Biochemist: The target is the bacterial transcription elongation factor GreA: MASKETILTAEGLRKLKEELAQRKGEIREEIVERLKEARAQGDLSENSEYDQAKEDQGKNEGRILELEQMIKTATIIDDSASKAAGIVSLGSTVLLKDVETGDEETYTIVGTTEADPFENRISNESPVGAAILGCKVHDVVVTKTPVGELSYEIVEIK

The starting binder is: SKSSKFEKKAKKLKRKGLLDSEEEEAFKEAYYEVTGKLKGLPEEEKFQIFVEIFRIKIRKKERQ

A model of the two together, with the target as the first chain:
């Protein structure tokens, strides 16, 4: 793959370093425990469960190498001007409210290589991420997804 | 209705428009692997393994 600089905020870099530490520690240990549990169960699906866990082990080690490369080649941008202006930008951490349910959650808008929706880092190419870029606090955005239209209010840019 | 804890958490993410197209494909693949292949694990462990499989599949797609 052609090397491209990874563009990050300082907070984005810190989060990649945190993921790297988790993958070298807790996640690696969890995969080992999956392998142990799969071997210990001995049921009809035992071999495919074990084979999948071994494959995930290799992929976790590959992600570690990728993270180390991304951190080493990162170009740090400053998102403080957009935050001071109250405008959502790449790297912004925002509190979003689902207008229909009232549920609020905090998300950080990142590029696709940094995305991890389970850590609330959403891609700028996701329906919600794309819709809120460039918007201001208290804007309500409507985005279309395969499951229908969703409405979110930007409550706060942190 | 008997939605598992795993299924409720997974559906929440898919429903909210939080996934781009590559993430949706990885989600589907990871979901099928957990629900089809990891039958003997507690629900909380199924969810964490689903998350790990999803993350690995996303990285694999980007590198290919």
């Amino acid at each position: 793959m052609a090397s491209k600089e990874t563009i990050l905020t300082a907070e984005g870099l810190r989060k990649l370093k945190e993921e790297l530490a988790q993958r070298k520690g807790e996640i690696r240990e969890e995969i080992v425990e999956r392998l142990k549990e799969a071997r210990a169960q001995g049921d009809l699906s035992e071999n495919s469960e074990y084979d999948q866990a071994k494959e995930d082990q290799g992929k976790n080690e590959g992600r570690i190498l990728e993270l180390e490369q991304m951190i080493k080649t990162a170009t740090i941008i400053d998102d403080s001007a957009s935050k001071a202006a109250g405008i959502v930008s790449l790297g912004s951490t925002v509190l979003l409210k689902d207008v229909e349910t009232g549920d609020e959650e905090t998300y950080t808008i990142v590029g696709t290589t940094e995305a991890d929706p389970f850590e609330n880092r959403i891609s700028n190419e996701s329906p919600v991420g794309a819709a809120i870029l460039g918007c201001k606090v208290h804007d309500v955005v409507v985005t279309k997804t395969p499951v229908g239209e969703l409405s979110y209010e930007i409550v706060e840019i942190k | 209705s008997k939605s598992s804890k795993f299924e409720k958490k997974a559906k929440k993410l898919k429903r909210k428009g939080l996934l781009d197209s590559e993430e949706e494909e990885a989600f589907k693949e990871a979901y099928y692997e957990v629900t089809g292949k990891l039958k003997g694990l507690p629900e909380e462990e199924k969810f964490q393994i689903f998350v790990e499989i999803f993350r690995i599949k996303i990285r694999k797609k980007e590198r290919q």

Every structure and outcome here comes from computation, with no experimental test behind it.

What does E33L+K37G do to the binder?

Structural biologist: Predicted binding is essentially unchanged, so the starting design remains the current lead. E33 in helix 2 and K37 in a loop only graze target Q52, and neither replacement keeps a steady contact. The pose shifts: binder R15 meets target V147, while binder E52 loses its salt bridge to target R23.

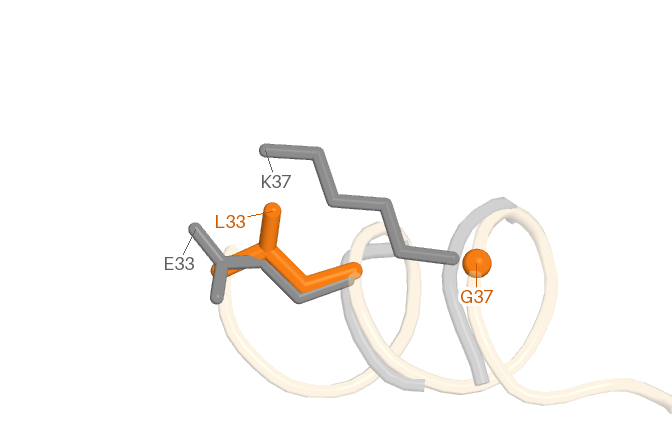
E33L+K37G with the old binder overlaid on the new pose, old side chains gray and new ones orange; target residues, blue in close-ups, are too distant to appear. Only one of the repeated predictions is pictured each time, with dashes for its possible hydrogen bonds; the discussion ignores those that don't recur across predictions.

Biochemist: What about L19R+E24P?

Structural biologist: It comes out behind in the prediction, with no reliable placement on the target. Binder loop residue L19 rests against target P117, a nonpolar contact that charged arginine may suit poorly. E24 only brushes target P146, but proline could disturb helix 2.

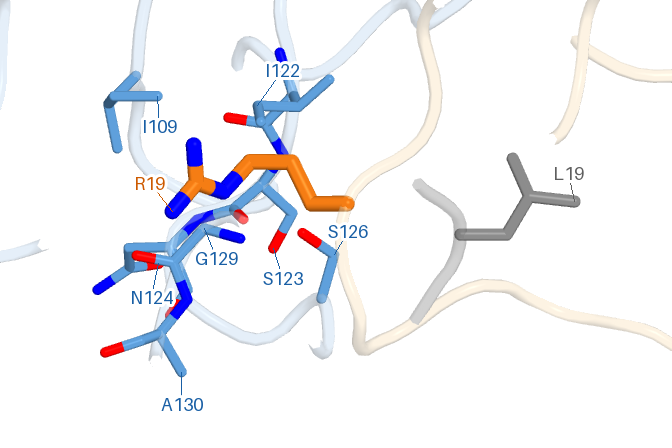
L19R overlaid on the earlier pose, near target I122, S123 and N124.

Biochemist: And K12Y+D20L?

Structural biologist: This is expected to be a weaker binder, and its pose is uncertain. Tyrosine cannot make the salt bridge from K12, in binder helix 1, to target E105. Leucine cannot reproduce the side-chain hydrogen bonding of loop residue D20, whose partner is target S123. Either loss might contribute.

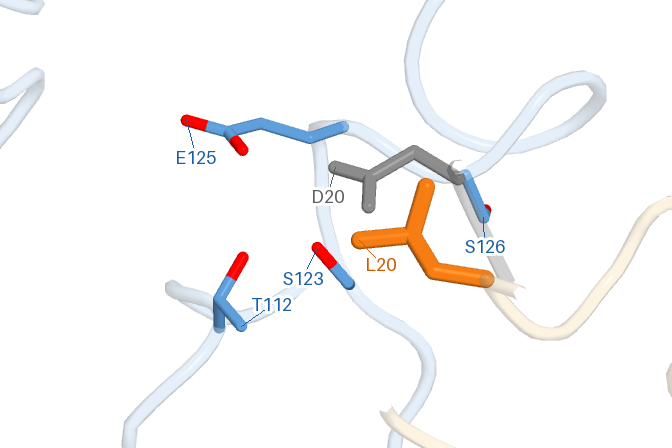
D20L beside target S123, E125 and S126.

Biochemist: How does F50V+R59W, in helix 3, fare?

Structural biologist: It is predicted to destabilize the complex. Binder F50 lies against target F118, which the shorter valine may not reach, and tryptophan forfeits the salt bridge from binder R59 to target E66. The model settles on no clear arrangement, so these are inferences from the old contacts.

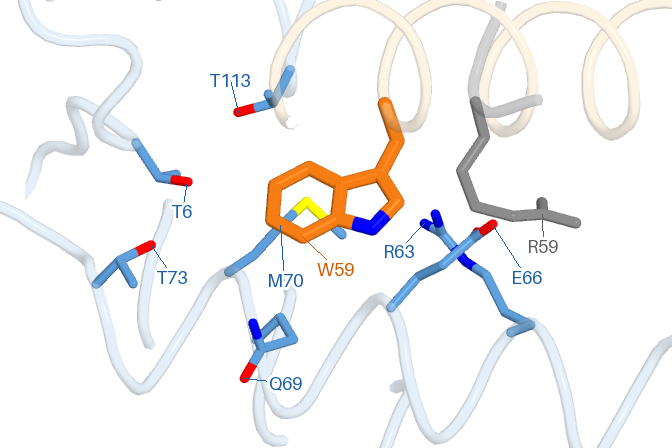
R59W near target R63, E66 and M70.

Biochemist: What happens with L19N+I56R?

Structural biologist: Predicted binding is weaker, again without a dependable pose. Asparagine offers target P117 less nonpolar surface than leucine does. In binder helix 3, I56 leans on target K59, so arginine there could bring positive charges together.

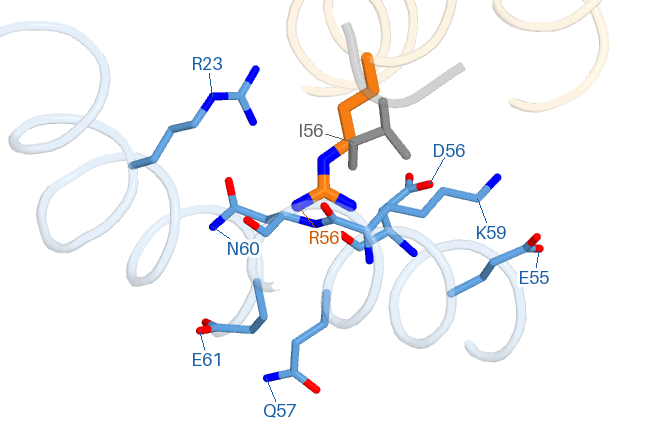
I56R overlaid on the earlier pose, near target D56, K59 and N60.

Biochemist: What do you see for S1G+I58Y?

Structural biologist: It comes out ahead in the prediction and becomes the current lead. Binder I58, in helix 3, has no steady partner, whereas tyrosine reaches target T112 and A115 and hydrogen-bonds to the T112 backbone. A ring tipped with a hydroxyl can supply both kinds of contact. Position 1 stays clear of the target, so tyrosine is the likelier cause, though it is not tested alone. The pose also shifts, bringing binder R63 against target E66 and binder R15 against target V147.

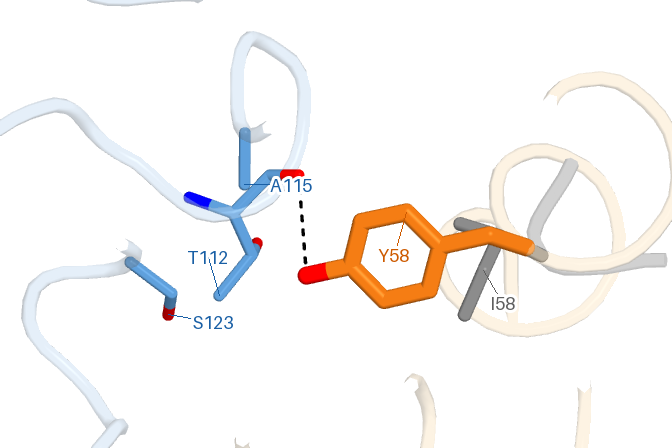
I58Y with target T112, A115 and S123.

Biochemist: With those edits kept, what does K16L+R63A do?

Structural biologist: Predicted binding is much weaker, and the placement becomes unreliable. Alanine removes the salt bridge between R63, in binder helix 3, and target E66. K16, in helix 1, hydrogen-bonds to target Y152 through its backbone, which leucine retains. That makes the lost charge pair the more plausible cause.

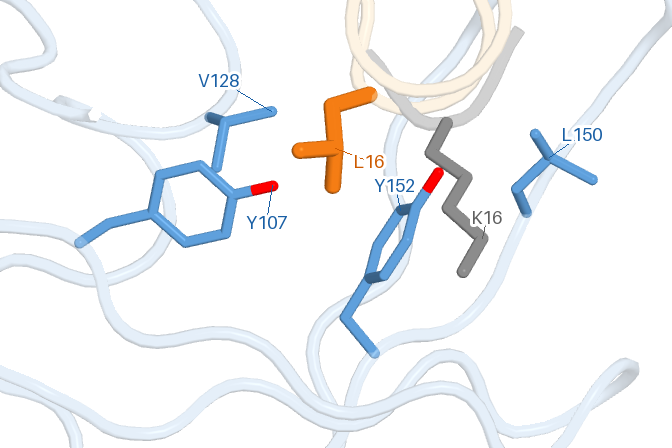
K16L near target Y107, L150 and Y152.

Biochemist: And K14S+E23K+F47Y?

Structural biologist: It falls far behind in the prediction, with no trustworthy pose. Binder K14 has no steady contact. E23, in helix 2, skims target A115, D116, P117 and S123, and lysine reverses its charge. F47, in helix 3, touches target F118, where an added hydroxyl might be awkward to bury. The contacts single out no culprit.

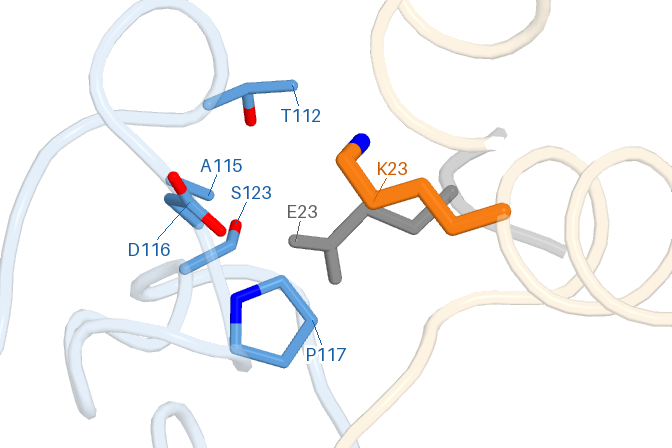
E23K near target A115, D116 and P117.

Biochemist: What is the result for L18Y+V51N+R55W?

Structural biologist: It is predicted to destabilize the complex severely, leaving the binding mode unresolved. Binder loop residue L18 nestles among target Y107, I122 and V128, where tyrosine may be too large. In helix 3, V51N turns a contact with target F118 polar, and R55W removes salt bridges to target D116 and E119.

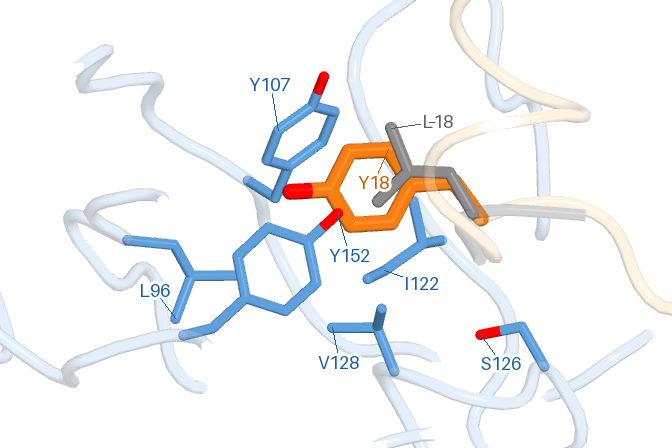
L18Y among target Y107, I122 and V128.

Biochemist: How about R15K+F54D+R63E?

Structural biologist: This is expected to be a far weaker binder, and it finds no convincing pose. F54D puts a charge where a helix 3 ring covers target P117 and F118. R63E turns attraction to target E66 into likely repulsion. R15K looks milder, shortening a helix 1 side chain that touches target V147.

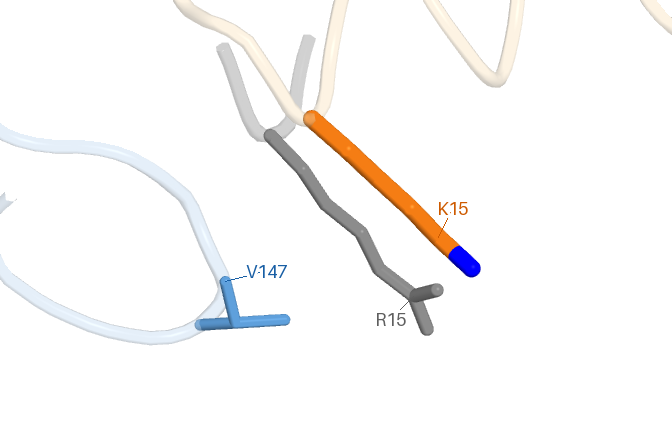
R15K beside target V147.

Biochemist: What does F27M+E33K, in helix 2, give?

Structural biologist: Much weaker predicted binding, with an uncertain placement. Binder F27 contacts target F118, and flexible methionine may fill that space less well. Binder E33 has no steady partner, although reversing its charge could affect the binder itself. The contacts do not explain so large a drop.

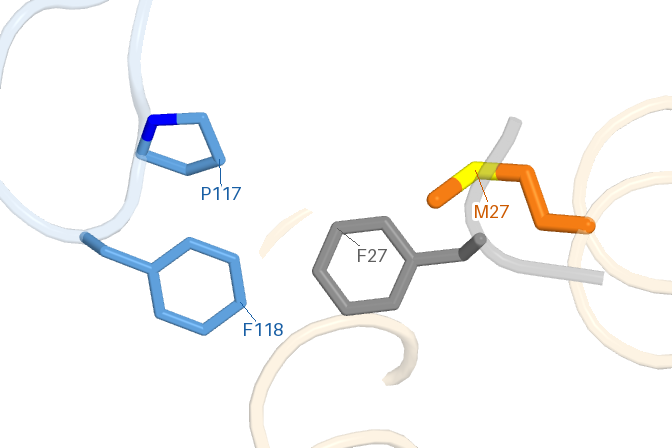
F27M overlaid on the earlier pose, beside target P117 and F118.

Biochemist: And F50R+F54V?

Structural biologist: The pair is predicted to weaken binding sharply, and no pose is well supported. Both binder phenylalanines meet target F118, and F54 also covers target P117. Charging one position and shrinking the other probably breaks up this hydrophobic cluster.

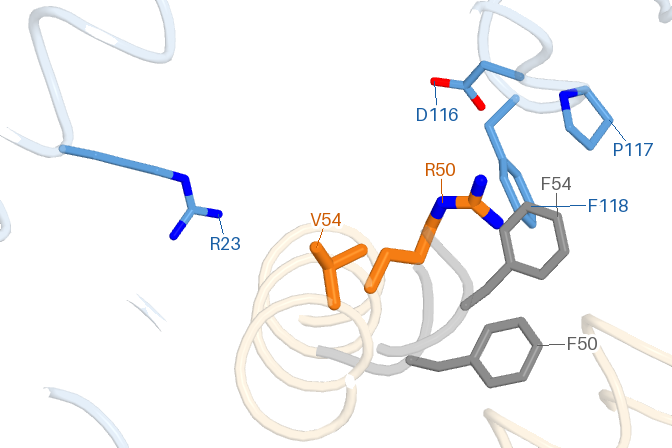
F50R+F54V overlaid on the earlier pose, near target D116, P117 and F118.

Biochemist: Where does G17S+E62Y land?

Structural biologist: Far behind in the prediction, without a reliable pose. Binder loop residue G17 makes a backbone-to-backbone hydrogen bond with target V128, a close approach that may leave no room for a side chain. E62, in helix 3, touches and hydrogen-bonds to target T112, where tyrosine could be too bulky.

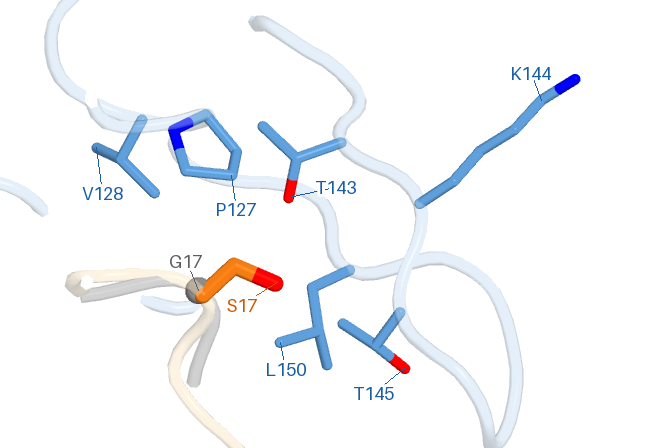
G17S near target P127, V128 and T145.

Biochemist: What about K16F+L18G?

Structural biologist: Predicted binding is far weaker, and the pose is in doubt. Phenylalanine could in principle keep the backbone bond from binder position 16 to target Y152. Glycine, however, removes the side chain that sits among target Y107, I122 and V128, probably leaving a hollow and loosening the loop.

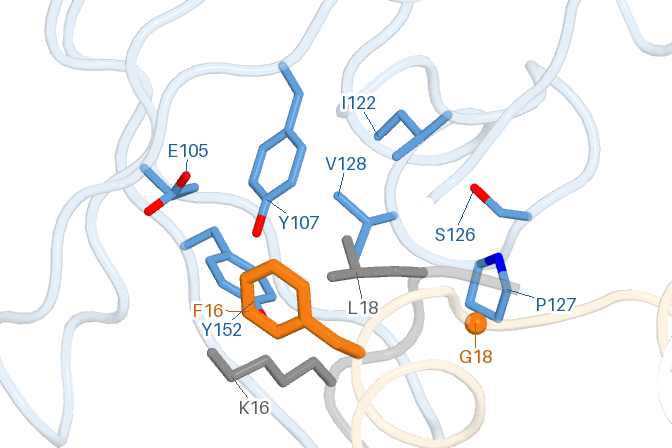
K16F+L18G overlaid on the earlier pose, near target Y107, I122, V128 and Y152.

Biochemist: How does E23S+V51Y do?

Structural biologist: It is expected to be a much weaker binder, with no settled placement. Serine shortens a binder side chain that only skims the target around P117. Binder V51 sits directly against target F118, so the much larger tyrosine may crowd that ring.

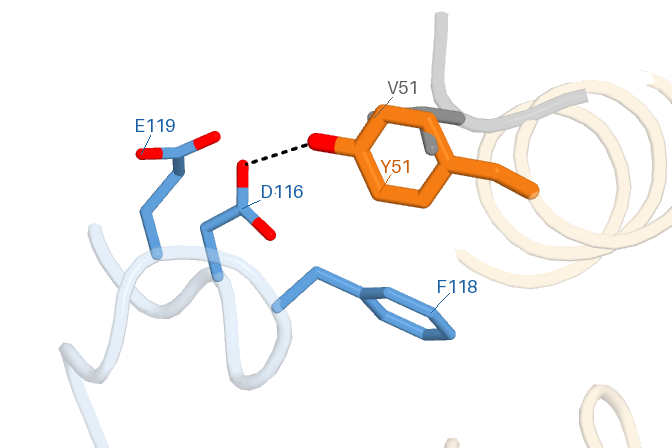
V51Y near target D116, F118 and E119.

Biochemist: And D20S+K37E, both in loops?

Structural biologist: They are predicted to strengthen binding, giving a new current lead. Binder D20 hydrogen-bonds to target S123 but sits close to the likewise negative target E125. Serine loses that bond, keeps touching E125 and removes the charge conflict. Since D20L also removes the charge and its variant falls behind, small size or polarity may matter too. Binder position 37 has no steady contact either way, though its charge reversal could contribute.

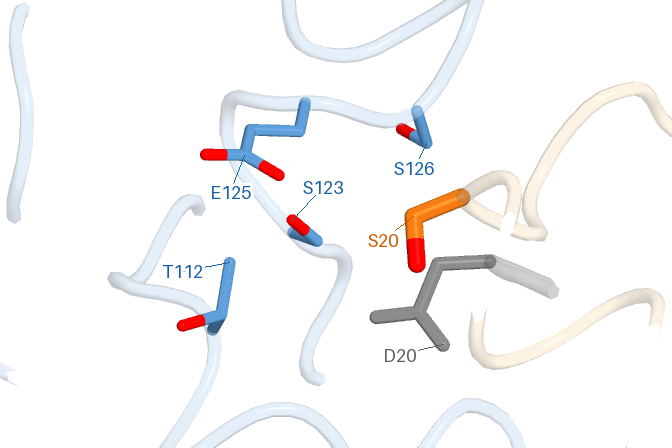
D20S with target S123, E125 and S126.

Biochemist: On that background, what does E23M+R59W do?

Structural biologist: It is predicted to destabilize the complex greatly, and the pose is unclear. Binder E23 only grazes the target around P117, and binder R59 now just brushes target E66, so lost contacts explain little. R59W also appears in an earlier losing variant, hinting that its bulk or missing charge is unwelcome, but it is never tested alone.

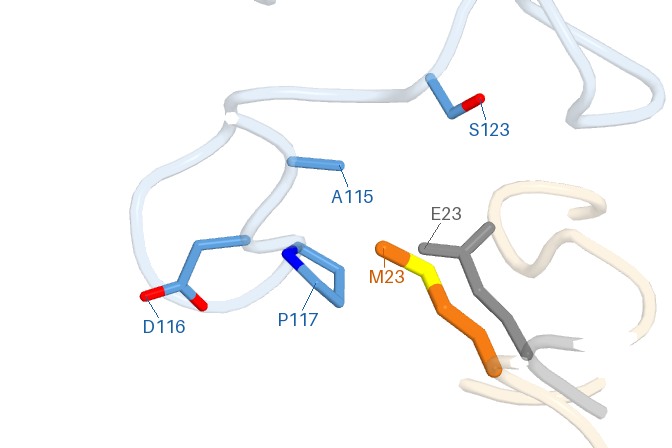
E23M near target D116, P117 and S123.

Biochemist: What happens with K2P+E62L?

Structural biologist: Predicted binding is stronger, and this becomes the current lead. Binder E62 gives up a salt bridge to target K4 and a hydrogen bond to target T112, while leucine lies against both T112 and T113. Threonine methyl groups may favor a nonpolar partner more compact than the earlier tyrosine. Position 2 has no steady contact before or after. In helix 1, binder F6 gains target F118 and binder L13 moves from F118 to target P117, so the benefit may be distributed.

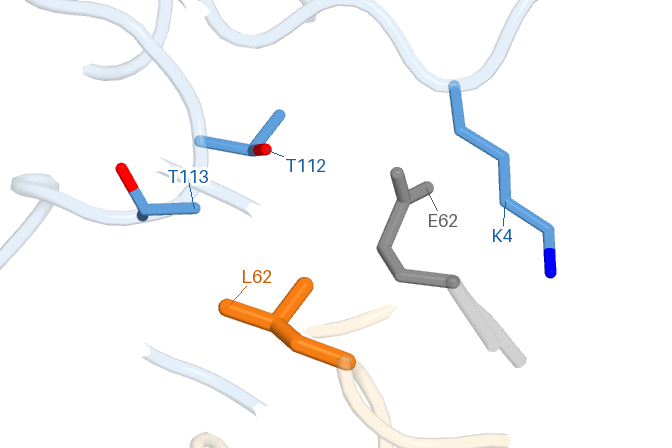
E62L with target K4, T112 and T113.

Biochemist: And K12R+K16L+F27I?

Structural biologist: This variant is predicted to stabilize the complex and takes over as the current lead. Binder K12 has by now lost steady contact, and the longer arginine restores the salt bridge to target E105. L16 keeps the backbone bond to target Y152, which supports suspecting R63A in the earlier K16L variant. I27 retains target F118 but lets go of target P117, which binder E23 now contacts, and binder L13 regains F118. No edit can take sole credit.

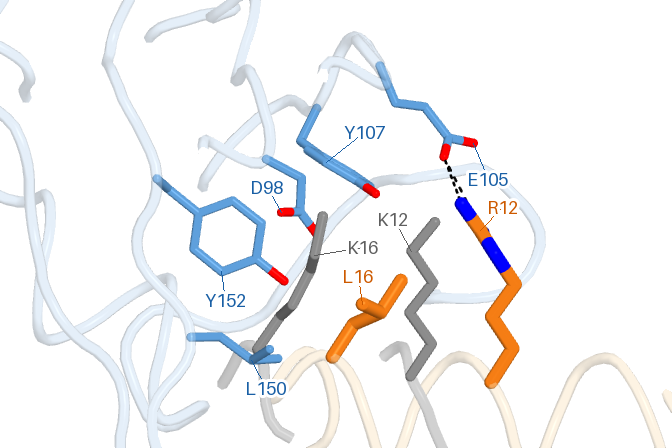
K12R+K16L near target E105, Y107 and Y152.

Biochemist: Which design is best overall?

Structural biologist: That one, carrying S1G+K2P+K12R+K16L+D20S+F27I+K37E+I58Y+E62L. Its predicted binding is much stronger than the starting design's, and its interface is modelled with confidence.

Its sequence is: GPSSKFEKKAKRLKRLGLLSSEEEEAIKEAYYEVTGELKGLPEEEKFQIFVEIFRIKYRKKLRQ

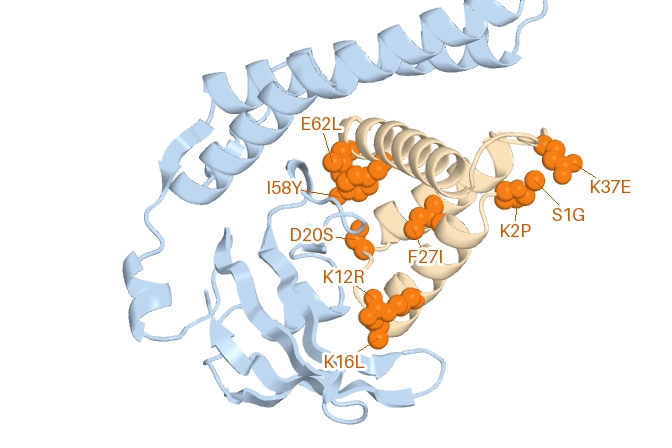
The final complex, with the target pale blue, the binder pale orange and side chains that differ from the start as orange spheres.

Biochemist: So what does this target want from a binder?

Structural biologist: The predictions favor a hydrophobic cradle around target P117 and F118, built from binder F6, L13, L19, I27, F47, V51 and F54. They also favor a close-fitting loop, with binder G17 bonding to the backbone of target V128 and L18 filling the space among target Y107, I122 and V128. Binder position 16 bonds through its backbone and accepts leucine.

Around that core, they favor positive side chains facing acidic ones: binder R12 with target E105, R55 with target D116 and E119, and R59 and R63 with target E66. Conversely, binder E52 pairs with target R23. Near target T112, the preferred binder residues are tyrosine at 58 and leucine at 62, and beside target E125, a small neutral serine at 20.

The predictions argue against polar or charged replacements in the cradle, large size changes at binder positions 18 and 51, a side chain at 17, and loss of the arginines in helix 3. Because the edits always come in combination, each of these preferences remains an inference.